Biochemist: Which surface of the target does the binder cover?

Structural biologist: Mostly a patch of strands and neighbouring loops on a DUF4087 domain-containing protein from Roseibium. The binder, a helical miniprotein of 88 residues, lays its fourth helix across it. Structures and binding effects here are a model's estimates, not measurements.

Biochemist: The target sequence is MDGNWKIFRAAGLSVFLTGALGSGWAAAAETRCGWIQNPTPGNWWFTDADETWTIRTQGTPWEPLGMDRIGDISAGDYRKSNGNYGYGCACAEADTSIYEGEPYITAIHSFTQIPLSRCDSDPALAQ

The starting binder, our first template, is SISSYYLREFIRLLQEGKRMAESGNATREEKEELFEEFVELFLAAGITRLNRQEQLIRELQENYPEEMDEDATSYLYQIVYRFARRLR

Predicted complex (target, then binder):
């Protein structure tokens, strides 16, 4: 499944707009900010303003490239929702794909956990 | 708190999902039909926002501790996050 998924690369950020028109540069990976959610072992979602993305679910062998960049969200600013499991707020540079109609994160290039207030105050992220 | 009628209905659907998983023979269509039953139950109960769905999960765990083991809790969270996509 990985490696053959359809991934839209973000449009390249060119210093010069005229150069970007003629180049084949792909855009940088998309930066997305929102909820990083791990309510039970092995189940991970990321919810931004656009979508609730699946990172991985329990019982599958698949996870995105760079999954280890997420780290231990309970060590940061986070909210418990199920025992010691719960969710935090983060920004990530990630690749996404739609597979069989479902939205996935397929790669994580960077991940920064940020204060919960950033997600709490964003009306597009109201839960 | 959530109506005991709806708590029983959610448990019934969860037990159906468990039976499907244990059989290993459920078709994609059968799994999709069960998901649609969850959607209809969420709508009927007015439990469409995550905070209310987390309340549902807590009340199910409190009232049906044997049925709401770790696997059932995981399964219901997967339903919840899939349902969120339906509401955009």
């Amino acid at each position: 499944m990985d490696g053959n998924w359809k991934i839209f690369r973000a449009a390249g950020l060119s210093v010069f707009l005229t150069g970007a028109l003629g180049s084949g540069w792909a855009a940088a990976a998309e930066t997305r900010c929102g909820w990083i959610q791990n309510p039970t072992p092995g189940n991970w979602w990321f919810t931004d303003a656009d979508e609730t993305w699946t990172i991985r679910t329990q019982g599958t062998p698949w996870e995105p490239l760079g999954m280890d960049r997420i780290g231990d969200i309970s060590a940061g600013d986070y909210r418990k929702s199920n025992g010691n499991y719960g969710y935090g707020c983060a920004c990530a540079e990630a690749d996404t794909s739609i597979y069989e109609g479902e939205p996935y994160i397929t790669a994580i290039h960077s991940f920064t956990q940020i204060p919960l207030s950033r997600c709490d105050s964003d009306p597009a992220l109201a839960q | 708190s959530i109506s005991s009628y709806y708590l029983r209905e959610f448990i019934r659907l969860l037990q159906e999902g468990k039976r499907m998983a244990e059989s290993g023979n459920a078709t994609r269509e059968e799994k999709e039909e069960l998901f649609e039953e969850f959607v209809e139950l969420f709508l009927a109960a007015g439990i469409t926002r995550l905070n209310r769905q987390e309340q549902l999960i807590r009340e199910l765990q409190e009232n049906y501790p044997e049925e709401m083991d770790e696997d059932a809790t995981s399964y219901l969270y997967q339903i919840v996050y899939r349902f969120a996509r339906r509401l955009r």

Each candidate is compared with the template, the best design so far. What happens with glutamine in place of the binder's Leu50?

Structural biologist: Predicted binding is reduced. Leucine rests against the target's terminal Gln127, and glutamine keeps that contact while adding a hydrogen bond. The contacts don't explain the loss, though an exposed hydrogen bond often gains little because water competes for it.

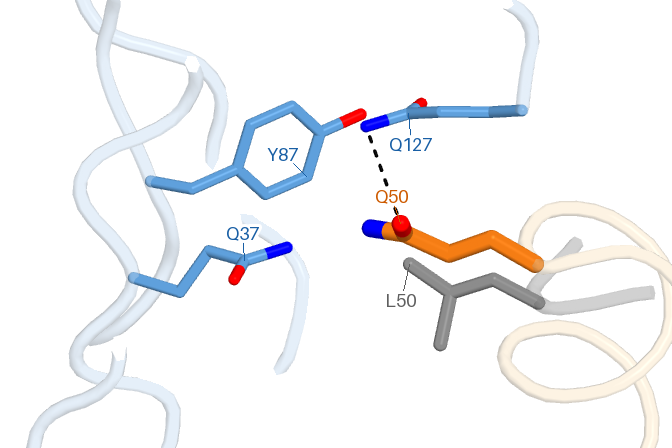
Glutamine in place of Leu50 near target Gln37, Tyr87 and Gln127, with the old side chain gray, the new one orange and the target's residues blue. Each close-up shows one of several predicted models, with close polar atoms joined by dashes; the text follows the consensus of the predictions, so the two can differ.

Biochemist: What about lysine in place of Arg49, isoleucine in place of Leu50, tyrosine in place of Gln78 and tryptophan in place of Tyr81?

Structural biologist: That candidate is predicted to bind far worse, and its pose shifts. Tyr81 hydrogen-bonds to target Gln37 and lies against target Trp45 and Thr52. Tryptophan loses that bond and turns to target Trp35 and Tyr87, while Tyr78 covers Trp45 and Thr52. The larger rings may crowd the helix.

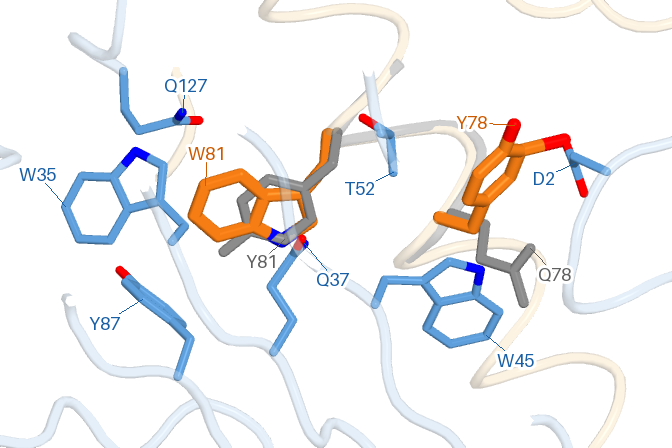
Tryptophan in place of Tyr81 and tyrosine in place of Gln78 near target Trp35, Gln37 and Trp45, with the old binder laid onto the new pose.

Biochemist: And serine in place of both Arg49 and Asn51, glutamine in place of Leu50 and phenylalanine in place of Tyr81?

Structural biologist: Predicted binding is greatly reduced, with no reliable placement. Phenylalanine cannot make tyrosine's hydrogen bond to target Gln37, but the other replacements, all near target Gln127, could also contribute.

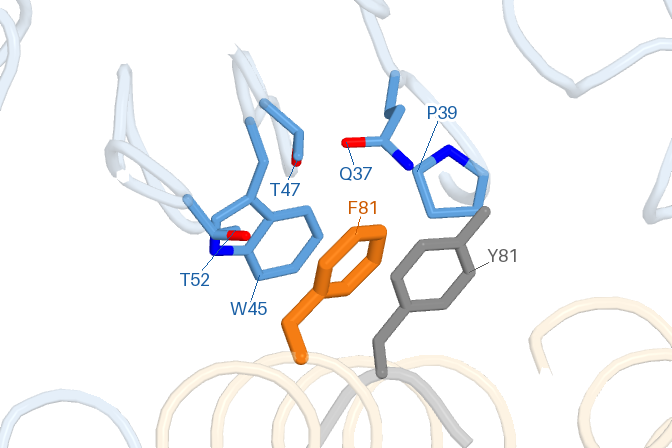
Phenylalanine in place of Tyr81 near target Gln37, Trp45 and Thr52.

Biochemist: Lysine in place of Leu50, with asparagine in place of Gln78?

Structural biologist: It is predicted to bind much worse, and its position is uncertain. Gln78 leans on target Trp45, which the shorter asparagine may not reach, though Lys50 could equally be responsible.

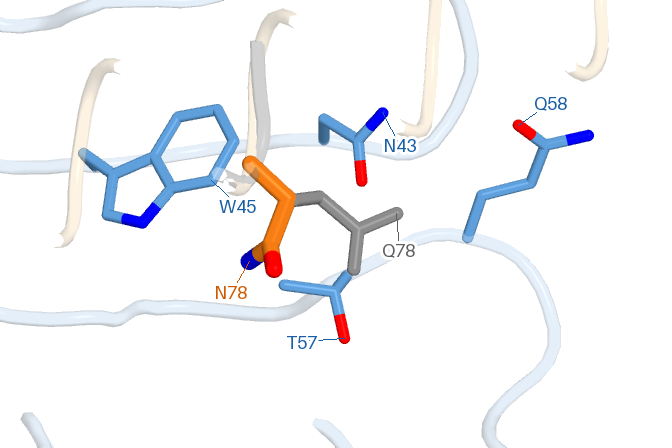
Asparagine in place of Gln78 near target Asn43 and Trp45, laid onto the earlier pose.

Biochemist: How does aspartate in place of Glu54 fare?

Structural biologist: Predicted binding is improved, so this becomes the template. Glutamate only grazes target Ser81 and Tyr87, whereas aspartate settles against Ser81. The charge is the same, so the shorter, less flexible side chain probably fits more easily.

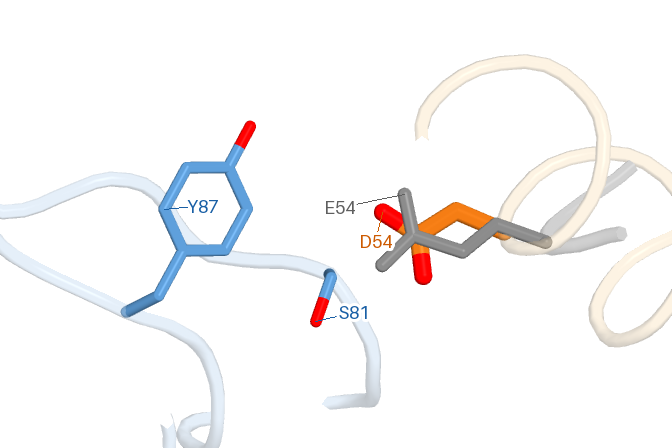
Aspartate in place of Glu54 near target Ser81 and Tyr87.

Biochemist: Take isoleucine in place of Leu14, glutamate in place of Arg49, phenylalanine in place of Asp71 and proline in place of Arg88.

Structural biologist: Predicted binding is sharply reduced, and no dependable pose emerges. In the template, Arg49 and Arg88 hydrogen-bond to the target backbone at Ala126 and Asp48, respectively. Neither glutamate nor proline has a side chain suited to donating those bonds, which may matter.

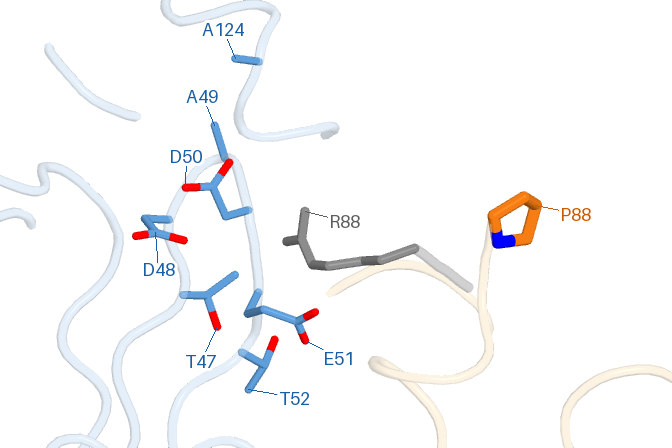
Proline in place of Arg88 near target Asp48 and Glu51.

Biochemist: What comes of valine in place of Ala21, tryptophan in place of Tyr81, leucine in place of Ala84 and histidine in place of Arg85?

Structural biologist: The candidate is predicted to bind far worse and cannot be placed reliably. Arg85 forms a salt bridge with target Glu102 and hydrogen bonds to target Thr54 and the Thr52 backbone. Histidine, shorter and mostly neutral, is unlikely to sustain that network, although Tyr81 is lost too.

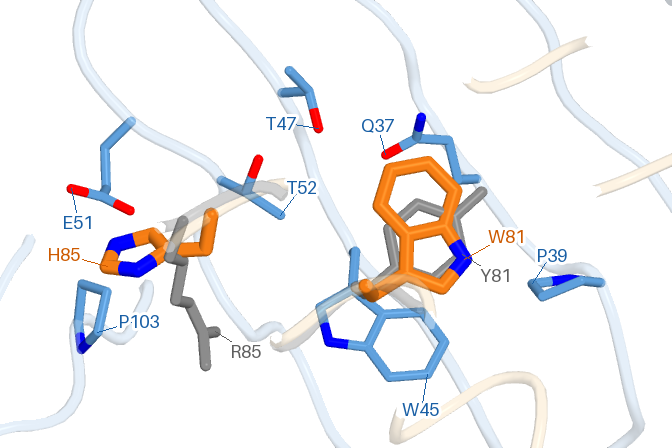
Histidine in place of Arg85 and tryptophan in place of Tyr81 near target Trp45, Glu51 and Thr52, laid onto the earlier pose.

Biochemist: And lysine in place of Leu14, isoleucine in place of Lys18, and leucine in place of both Ala72 and Tyr77?

Structural biologist: Predicted binding is much reduced, leaving the pose unresolved. Of these, only Tyr77 steadily touches the target, at Pro39, Thr40 and Asn82. Leucine lacks its flat ring, but the others might disturb the binder's fold.

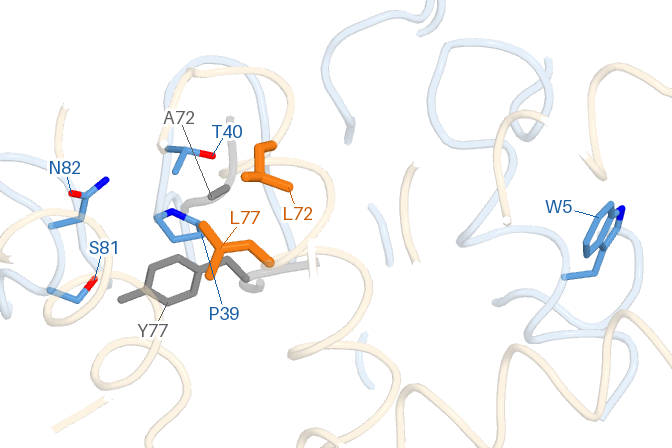
Leucine in place of Tyr77 and Ala72 near target Trp5, Pro39 and Thr40.

Biochemist: What does isoleucine in place of Tyr81 do alone?

Structural biologist: It is predicted to bind worse. Isoleucine still touches target Trp45 and Thr52 but loses Pro39 and Gln37, including the hydrogen bond. New contacts from the third helix to target Tyr87 apparently cannot make up for tyrosine's reach.

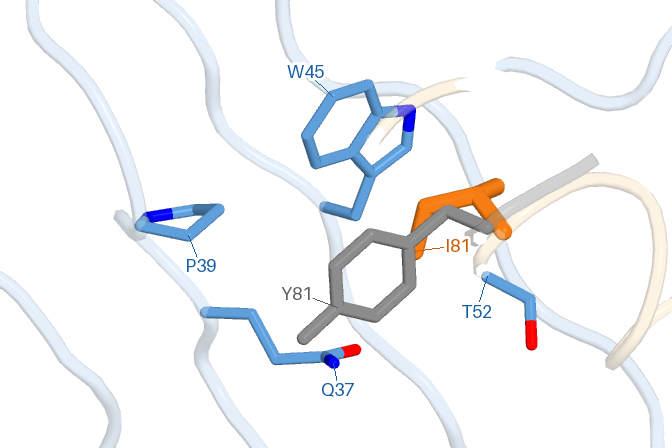
Isoleucine in place of Tyr81 near target Gln37, Pro39 and Trp45.

Biochemist: And methionine in place of Ala72?

Structural biologist: Predicted binding is greatly reduced. Alanine has no lasting target contact, while methionine reaches target Trp5, and binder Ser74 trades its hydrogen bond from target Asn43 to Thr40. The bulk may nudge the helix, but the contacts leave so large a loss unexplained.

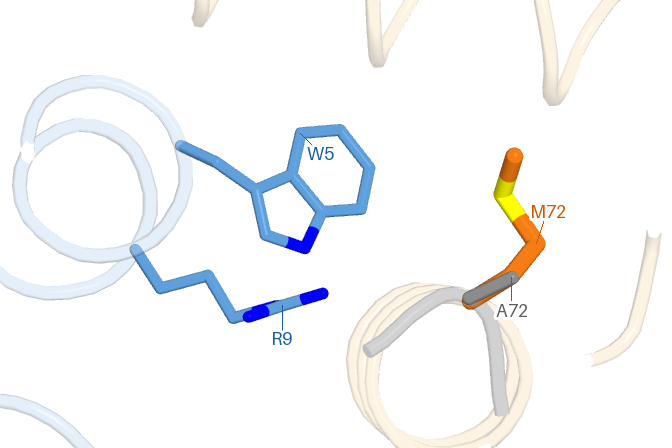
Methionine in place of Ala72 near target Trp5 and Arg9.

Biochemist: Phenylalanine in place of Tyr77?

Structural biologist: That is predicted to bind far worse. The ring still meets target Pro39, Thr40 and Asn82. Only the hydroxyl is removed, so its polarity seems to matter, although no hydrogen bond from it appears to account for this.

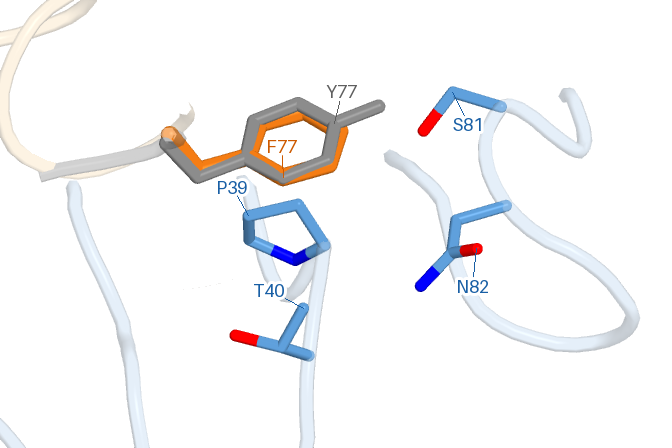
Phenylalanine in place of Tyr77 near target Pro39, Thr40 and Asn82.

Biochemist: What about leucine in place of Asp71 with glutamine in place of Tyr77?

Structural biologist: Predicted binding is heavily reduced, without a trustworthy pose. Glutamine is polar but offers target Pro39 no ring, so position 77 may need both features. Asp71 has no stable target contact, yet its replacement cannot be excluded as a cause.

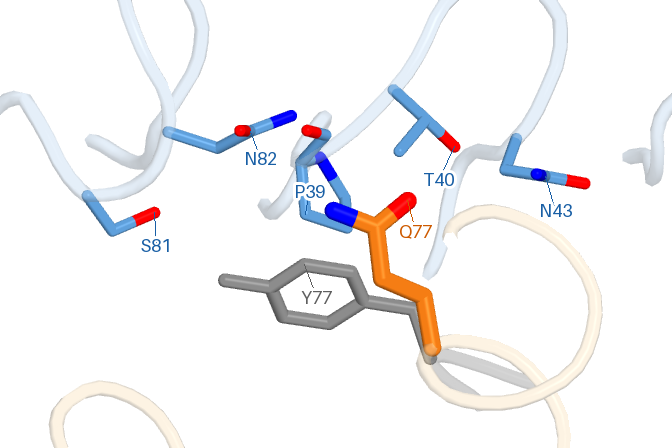
Glutamine in place of Tyr77 near target Pro39 and Thr40, laid onto the earlier pose.

Biochemist: Consider aspartate in place of Gly17, tyrosine in place of Leu50, glutamate in place of Tyr75 and isoleucine in place of Tyr81.

Structural biologist: This candidate is predicted to bind much worse. Tyr50 adds contact with target Tyr87, but Ile81 again gives up target Gln37 and Pro39. Isoleucine alone costs less, so the others probably contribute, even though positions 17 and 75 stay clear of the target.

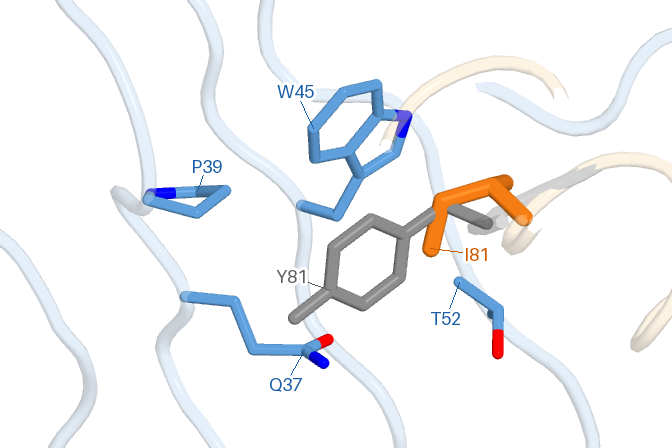
Isoleucine in place of Tyr81 near target Gln37, Pro39 and Thr52.

Biochemist: Valine in place of Ile57, with lysine in place of Ala84?

Structural biologist: Predicted binding is improved, and both enter the template. Alanine only skims target Thr52, whereas lysine lies along target Thr47 and hydrogen-bonds to Gln127. Its long chain and polar tip seem to suit that spot. Position 57 stays off the interface, but valine could help indirectly.

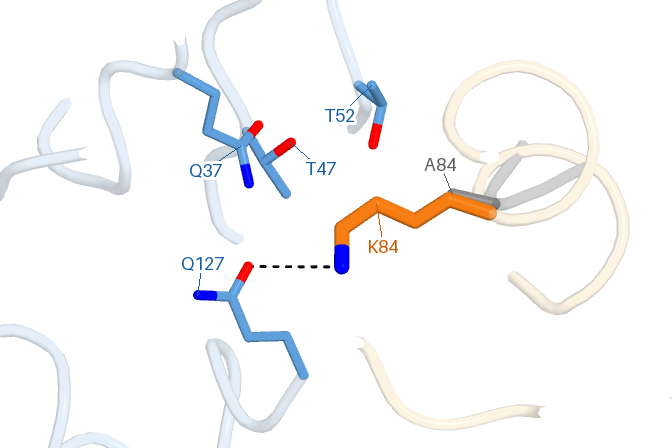
Lysine in place of Ala84 near target Thr47, Thr52 and Gln127.

Biochemist: How about serine in place of Asp54, phenylalanine in place of Arg58, arginine in place of Tyr81 and lysine in place of Arg88?

Structural biologist: It is predicted to bind far worse, with no convincing pose. Tyr81 now rests on target Gln37, Pro39 and Trp45 without its hydrogen bond, and flexible arginine may fit there poorly. Also at risk are Asp54's contact with target Ser81 and Arg88's bonds to the target backbone from Asp48 to Asp50.

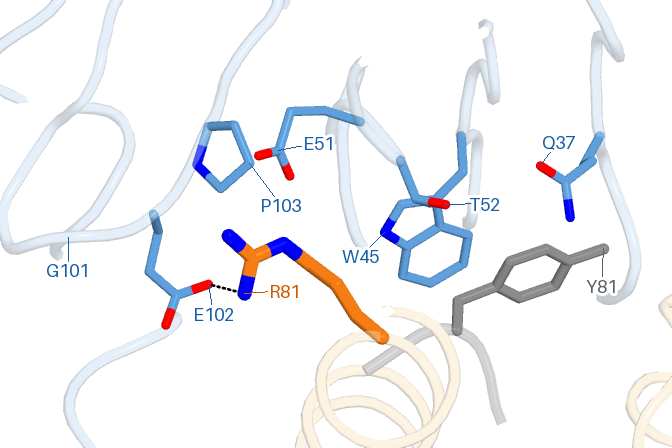
Arginine in place of Tyr81 near target Gln37, Trp45 and Glu51.

Biochemist: And glycine in place of Ala21, methionine in place of Tyr75, histidine in place of Gln78 and threonine in place of Arg85?

Structural biologist: Predicted binding is reduced. In this template Ala21 and Tyr75 touch target Trp5, and their replacements largely let go. Histidine preserves glutamine's hydrogen bond to target Asn43. Threonine keeps target Pro103 but loses arginine's salt bridges and hydrogen bonds. Either loss could explain the result.

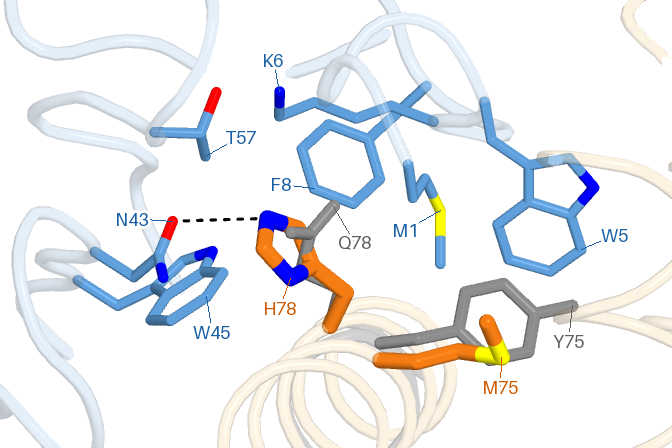
Histidine in place of Gln78 and methionine in place of Tyr75 near target Trp5, Asn43 and Trp45.

Biochemist: What follows from alanine in place of Val39, glutamine in place of Leu50, glutamate in place of Asn51 and methionine in place of Gln78?

Structural biologist: The candidate is predicted to bind better and becomes the template. Methionine gives up the bond to target Asn43 but nestles against target Ile7, Trp45 and Gln58, a plausible home for a greasy side chain. Gln50, unfavorable alone earlier, touches target Tyr87 and Gln127, while Ala39 and Glu51 make no steady contact. No replacement can be credited separately.

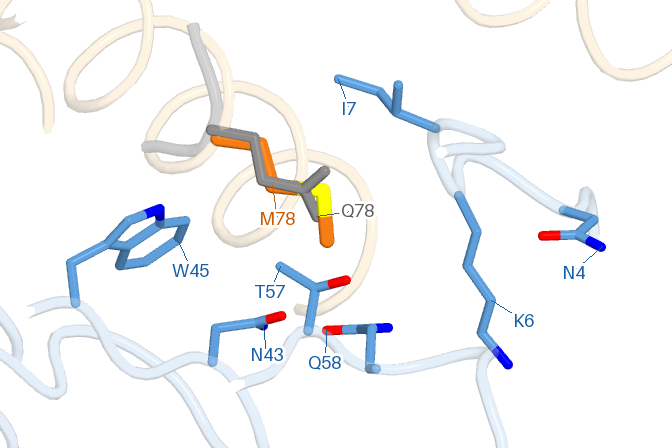
Methionine in place of Gln78 near target Ile7, Trp45 and Gln58.

Biochemist: And arginine in place of the binder's Glu51, glycine in place of both Gln61 and Asp69, and glutamine in place of Met78?

Structural biologist: Predicted binding is reduced, so the template stays. Arg51 brings positive charge close to target Arg79, Gly61 loses a hydrogen bond to target Asn82, and Gln78 keeps target Trp45 but loses Ile7 and Gln58. Each could contribute.

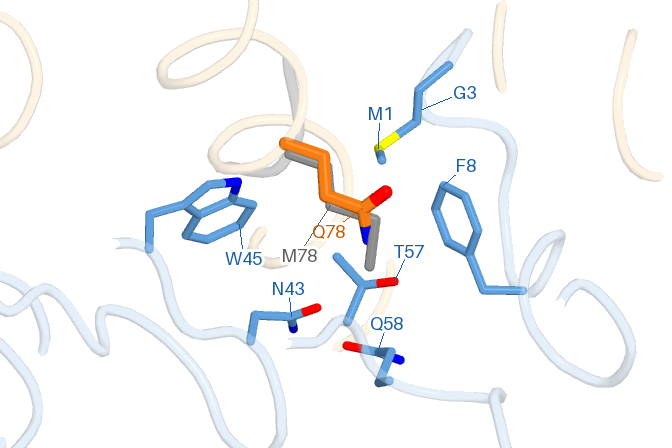
Glutamine in place of Met78 near target Asn43, Trp45 and Gln58.

Biochemist: Which design is best overall?

Structural biologist: The one carrying Ala39, Gln50, Glu51, Asp54, Val57, Met78 and Lys84. It is predicted to bind far better than the start, with a confidently modelled interface.

Its sequence is SISSYYLREFIRLLQEGKRMAESGNATREEKEELFEEFAELFLAAGITRQERQDQLVRELQENYPEEMDEDATSYLYMIVYRFKRRLR

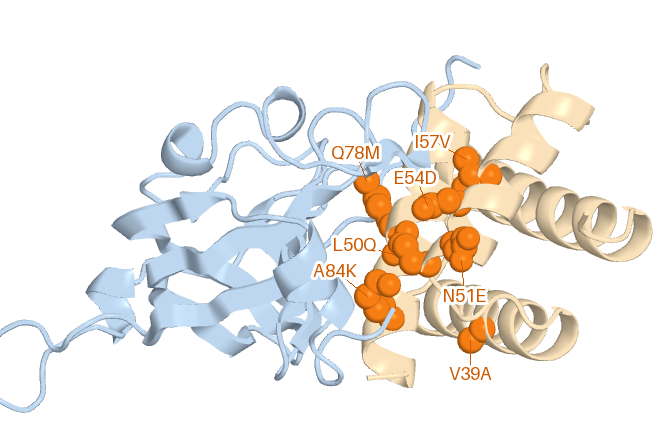
The final complex, with the target pale blue, the binder pale orange and the side chains that differ from the start as orange spheres.

Biochemist: So what does this target want from a binder?

Structural biologist: The predictions favor a fourth helix presenting tyrosine at 77 against target Pro39, and tyrosine at 81 against target Gln37, Pro39 and Trp45. The third helix does better with a short aspartate at 54, beside target Ser81. Single replacements support those choices.

With less direct evidence, they favor arginine at 85 for target Glu102 and Thr54, methionine at 78 between target Ile7 and Trp45, and lysine at 84 along target Thr47 and Thr52. Around the edge, binder Lys18, Ala21, Asp71, Ala72 and Tyr75 surround target Trp5, while Ser74 and Gln61 supply hydrogen bonds.

They argue against replacing Tyr77 or Tyr81, enlarging Ala72 and, tentatively, shortening Arg85 or putting positive charge near target Arg79. An extra contact alone does not guarantee better predicted binding.